Fitting an antibody to the helical face of a DUF1825 protein

The surface this antibody covered on its target, a DUF1825 domain-containing protein from Kyanoviridae, was built from helices. It combined a run of acidic side chains with an oily patch of tyrosine and methionines. All structures and outcomes here were computed, and none of the estimated effects on binding has been checked by experiment.

Target sequence: MSFLDSEYVRASLVDIHELQEDIYKDVMRFPHMTDTEKYEHISKLEELLEKQKIMYTRVALSDDPEAIQIKENIVDAAKMLGVPGEVDPGTLFDSMYQTITRLKGMLEETLDD

Starting antibody Fv: VH: EVQLVESGGGLVQPGGSLRLSCAASGLYLFIDDMRWVRQAPGKGLEWVSLIGLRDETDYADSVKGRFIISRHNSKNILYLQMNSLRAEDTAVYFCARAFLGGILDVWGQGTAVTVSA VL: DIQLTQSPSFLSASVGDRVTITCRASQGIYNMLAWYQQKPGRAPKLLIYAASTLESGVPSRFSGSGSGTVFTLTISSLQPEDFATYYCQQEYTDPTTFGQGTKLEIK

Residues are numbered sequentially along each chain, not by an antibody scheme. At the start, the first heavy-chain loop lay against target L4, V14 and E66, the second reached the acidic D15 and E18, and the third covered Y24 and M80. The light chain extended the footprint to target M28, R29 and H32. Each candidate was built on and compared with the reference, meaning the best design so far.

The predicted binding call for heavy-chain G101M with light-chain A50S + E55Q was a large loss. The original residues had only grazed the target, the glycine at E21, the alanine at Y24 and M28, and the glutamate at M80. The candidate could not be placed reliably, so its contacts offered no explanation, though replacing glycine can cost a loop both room and flexibility.

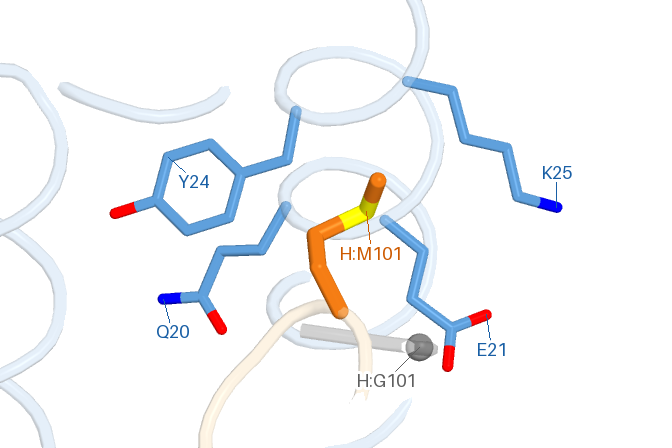
Heavy-chain G101M, with the old side chain in gray, the new one in orange, and target Q20, E21, Y24 and K25 in blue. Dashes in these pictures mark polar contacts in a single prediction; a bond that most other predictions lack is treated as absent in the text.

The model said heavy-chain L53Y + F99I with light-chain Y30E greatly weakened the interface. The leucine had rested on target H17, E18 and E21, the phenylalanine on A77 and M80, and the tyrosine on R29 and H32. With these separate patches altered together, no dependable pose emerged and no single edit could be blamed.

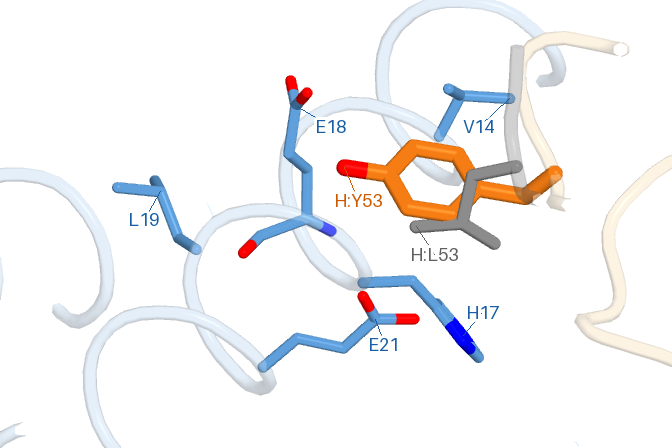
Heavy-chain L53Y, laid onto the reference pose, near target H17, E18 and E21.

The variant with heavy-chain F30I + L100Y and light-chain Y30R was predicted to bind far worse, and its position was uncertain. Heavy-chain F30 had covered target L4, R10, L13 and V14, while L100 had sat against target Q20, Y24 and M80. Tyrosine may have crowded that second site, and the new arginine may have been repelled by target R29.

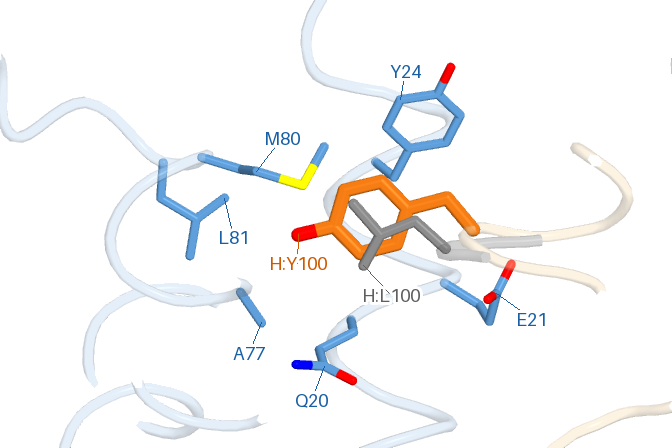
Heavy-chain L100Y among target Q20, Y24, A77 and M80.

For heavy-chain D32Y + R54Y + L100F, the computed call was a steep loss. D32 had only brushed target H17, but R54 had formed salt bridges with target D15 and E18, which a neutral tyrosine could not reproduce. Lost charge and extra bulk at position 100 were plausible causes, with no trustworthy pose to confirm either.

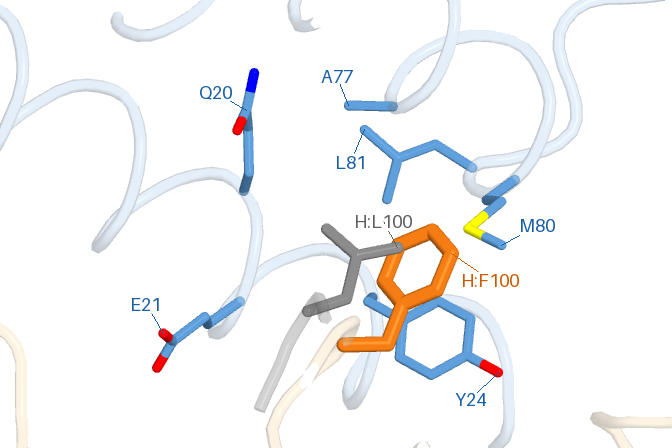
Heavy-chain L100F, laid onto the reference pose, beside target Q20, Y24 and M80.

According to the model, heavy-chain D32H + L53K + L100N weakened the interface severely, leaving no convincing placement. Lysine might have seemed a good partner for target E18 and E21, where L53 had rested. However, asparagine also replaced the oily leucine facing target Y24 and M80, and a polar amide is costly to bury without hydrogen-bond partners.

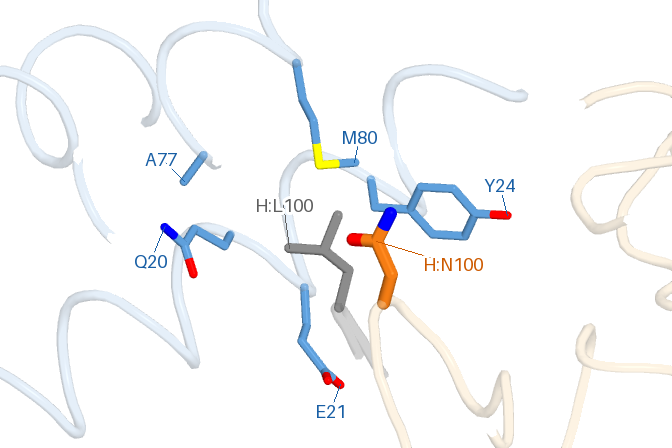
Heavy-chain L100N with target Q20, Y24 and M80.

The variant combining heavy-chain Y28H and light-chain N31L was expected to bind better, and it became the reference. Histidine kept the tyrosine's contacts with target L4 and E66, and leucine skimmed target M28 as asparagine had. Elsewhere, heavy-chain I31 lost its contact with target V14. Leucine is a natural neighbor for methionine, but the contacts did not explain the gain.

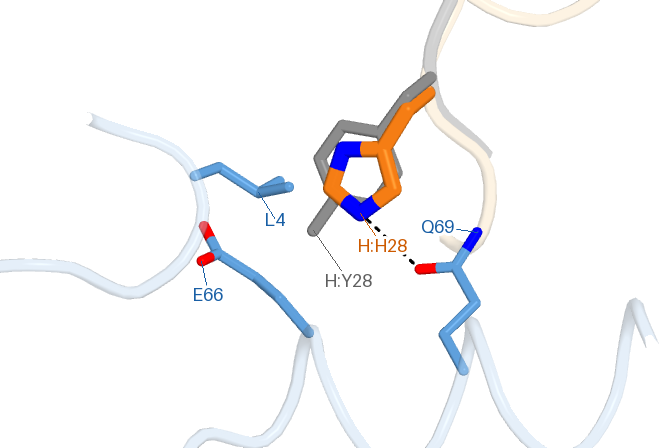
Heavy-chain Y28H beside target L4, E66 and Q69.

The predicted call for heavy-chain R54Y with light-chain Y49F was a large loss, with no reliable pose. The light-chain edit only removed a hydroxyl from a ring lying on target M80. The heavy-chain edit removed an arginine that touched target V14 and paired with E18, making it the likelier cause, though it was never tested alone.

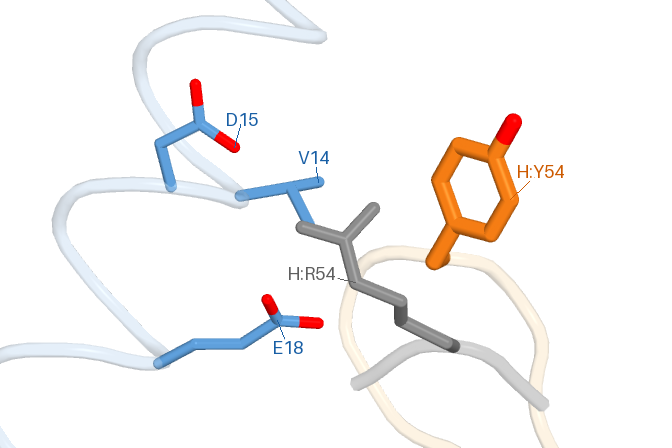
Heavy-chain R54Y with target V14, D15 and E18.

The model said heavy-chain H28W + L100N with light-chain Y49I made the interface much weaker. Tryptophan reached further than histidine, adding target Q69 and I70. But asparagine held only target Y24, giving up Q20 and M80, and both light-chain position 49 and the unedited heavy-chain F99 came away from M80. Uncovering that methionine probably outweighed anything the larger ring offered.

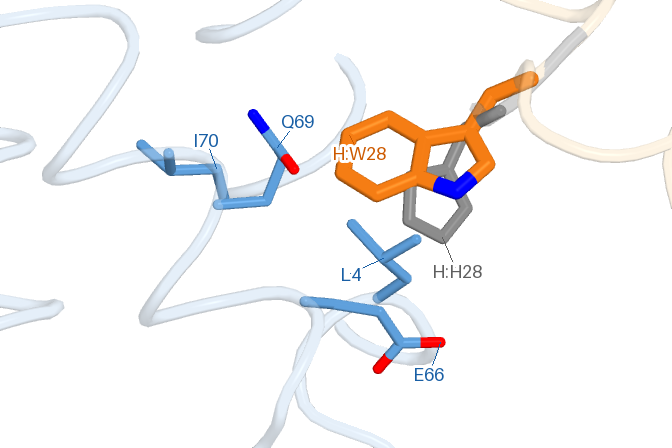
Heavy-chain H28W against target L4, E66, Q69 and I70.

The light-chain Y30H + E91V variant was predicted to bind far worse. Y30 had leaned on target R29 and H32, and E91 had hydrogen-bonded to target Y24. Histidine offered a smaller ring and valine could not make that bond, but the candidate's placement was too doubtful to show which mattered.

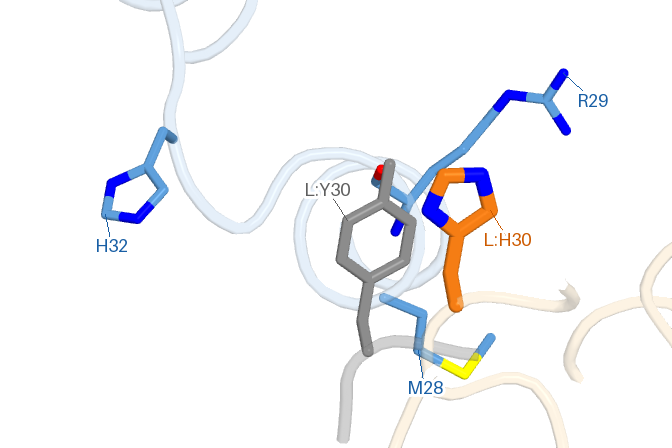
Light-chain Y30H near target M28, R29 and H32.

The computed call for heavy-chain D32Y + F99K with light-chain E91N was a gain, and all three edits were carried forward. Tyrosine lightly touched target Q69 and N73, where aspartate had lacked a steady partner. Lysine gave up target D76 and A77 but stayed on M80, plausibly through its long hydrocarbon stem. Heavy-chain L100 gained target L81, while heavy-chain H28 left target L4. Asparagine dropped the hydrogen bond to target Y24, which was evidently dispensable. Removing two acids and adding a base may have suited this acid-rich face.

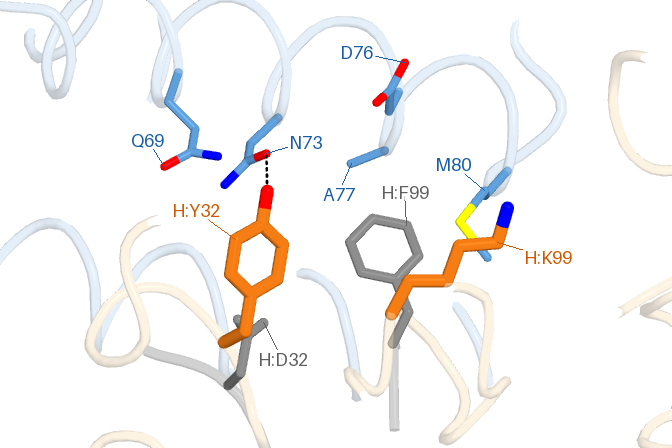
Heavy-chain D32Y + F99K with target Q69, N73, D76, A77 and M80.

In the model, heavy-chain F30Y + L100I with light-chain Y30Q weakened the interface. The new tyrosine kept target L4 and exchanged packing on R10 for a backbone hydrogen bond. Isoleucine retained the leucine's neighbors except target L81, while glutamine lost target H32 and only brushed M28 and R29. Thinner packing seemed the likely cost.

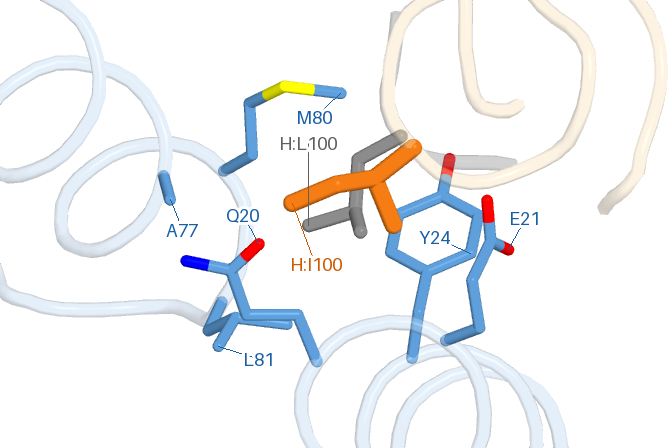
Heavy-chain L100I among target Y24, A77, M80 and L81.

The heavy-chain H28R + D33L variant was expected to bind about as well as the reference, which stayed in place. Arginine added a salt bridge to target E66. Leucine removed a negative charge near target E21 but traded a hydrogen bond with H17 for simple packing. These changes may have offset each other, or each may have mattered little.

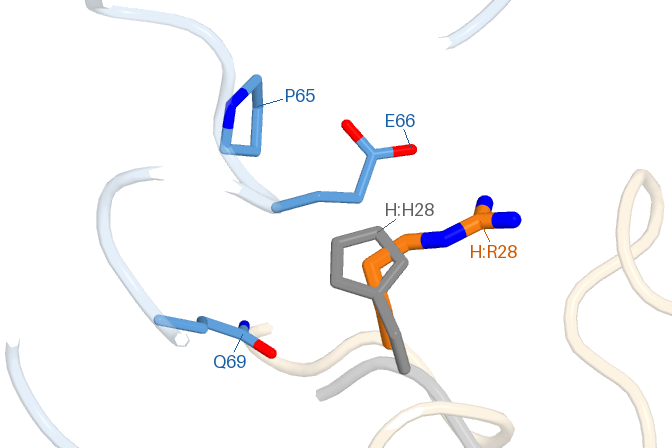
Heavy-chain H28R beside target P65, E66 and Q69.

The predicted call for heavy-chain I31T with light-chain L31Y + A50K was a loss. Threonine swapped packing on target L4 for a hydrogen bond to Q69, while heavy-chain G26 lost its own bond to that glutamine. Tyrosine held target M28 more loosely than leucine did in the current reference. Lysine added contact with target Y24 and a bond to the M80 backbone, but the new polar links apparently did not repay the lost hydrophobic contact.

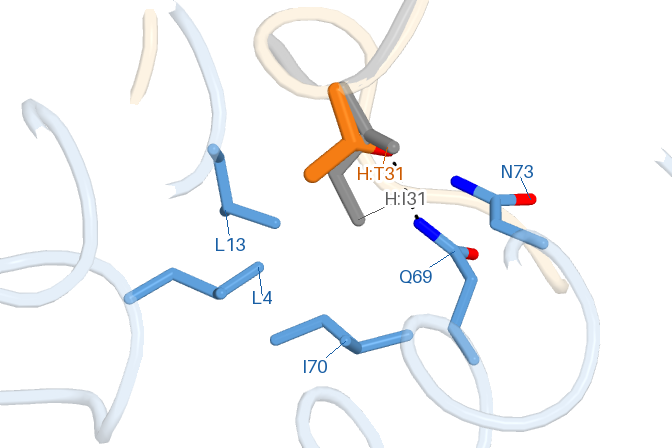
Heavy-chain I31T with target L4, Q69 and I70.

The model said heavy-chain I31L + D33S + D55G strengthened the interface, and this candidate became the reference. Leucine kept target L4 and also reached Q69 and I70, while heavy-chain Y32 gained a hydrogen bond to Q69. Serine gave up the bond to target H17 but removed the like charge near E21. Position 55 had no steady contact before or after, and heavy-chain L53 slipped off target V14. Better fit and less negative charge could both have contributed.

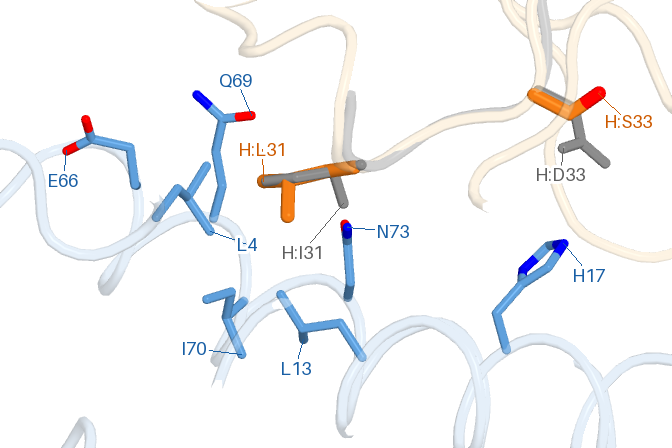
Heavy-chain I31L + D33S with target L4, H17, Q69 and I70.

The variant with heavy-chain L31S + L53N and light-chain A50W was predicted to bind much worse and had no credible pose. Small polar residues replaced one leucine lying on target L4, Q69 and I70 and another lying on H17. Tryptophan may also have been too large for the spot where alanine met target M28.

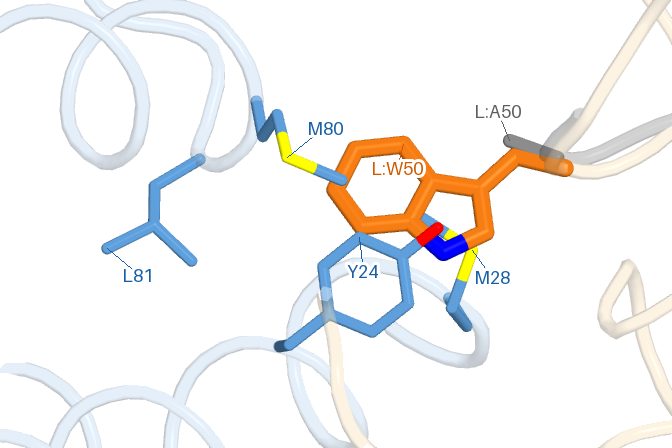
Light-chain A50W, laid onto the reference pose, near target Y24, M28 and M80.

For heavy-chain H28Q + Y32E with light-chain M32Y, the computed call was a large loss, and the antibody shifted on the target. Heavy-chain G26 and positions 28 and 32 lost their hydrogen bonds to target Q69, and heavy-chain L31 moved to target L13 and V14. The light-chain tyrosine gained target R29 and a bond to the K25 backbone but left Y24. Either its bulk or the loss of the heavy-chain anchors could have driven the shift.

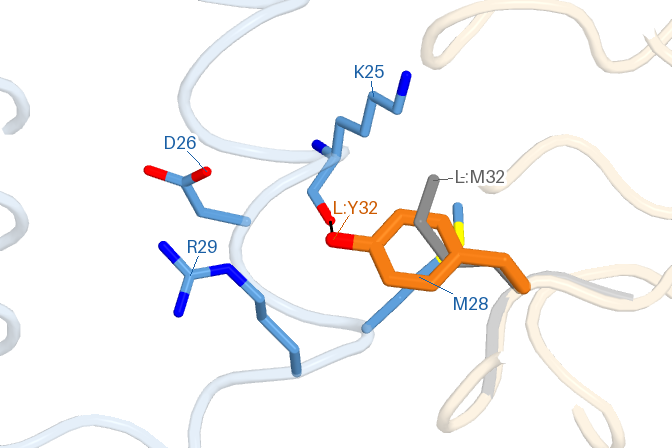
Light-chain M32Y, with the old binder laid onto the new pose, beside target K25, M28 and R29.

The best design overall was the reference produced by heavy-chain I31L + D33S + D55G. In full, it carried heavy-chain Y28H + I31L + D32Y + D33S + D55G + F99K and light-chain N31L + E91N. Its interface was modeled with confidence, and it was predicted to bind far better than the starting antibody.

Final sequences: VH: EVQLVESGGGLVQPGGSLRLSCAASGLHLFLYSMRWVRQAPGKGLEWVSLIGLRGETDYADSVKGRFIISRHNSKNILYLQMNSLRAEDTAVYFCARAKLGGILDVWGQGTAVTVSA VL: DIQLTQSPSFLSASVGDRVTITCRASQGIYLMLAWYQQKPGRAPKLLIYAASTLESGVPSRFSGSGSGTVFTLTISSLQPEDFATYYCQQNYTDPTTFGQGTKLEIK

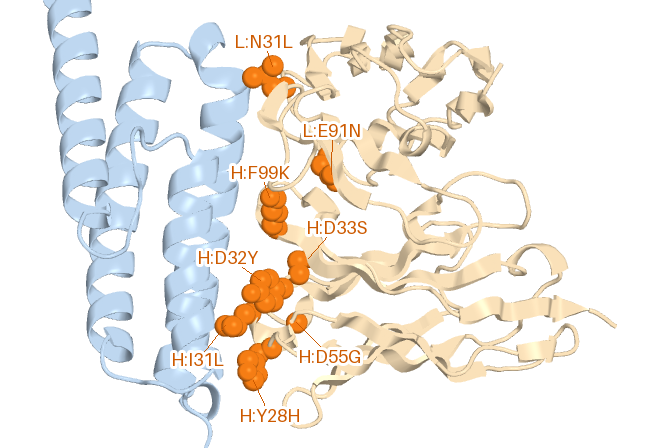
The final complex, with the target in pale blue, the binder in pale orange and side chains that differ from the start as orange spheres.

The predictions favored a binder that covered the target's oily patch with moderately sized side chains. Heavy-chain L100 lay across target Y24, A77, M80 and L81, while light-chain L31, M32 and A50 gathered around target M28. Heavy-chain K99 and light-chain Y49 flanked target M80, and the ring of light-chain Y30 covered target R29 and H32. In the first heavy-chain loop, the preferred arrangement put hydrophobic F30 and L31 on target L4, with G26, H28 and Y32 hydrogen-bonding to target Q69. Along the acidic stretch, it kept heavy-chain L53 on target H17 and the positive heavy-chain R54 on target E18, with fewer acids on the binder nearby.

The predictions argued against aromatic or polar replacements for heavy-chain L100, against uncovering target M80, and against trading hydrophobic packing for extra hydrogen bonds. Every candidate that changed heavy-chain L53, R54 or L100, or light-chain Y30 or A50, fared worse. Those edits always came with others, so these were the residues the predictions suggested keeping, without establishing any one of them as essential.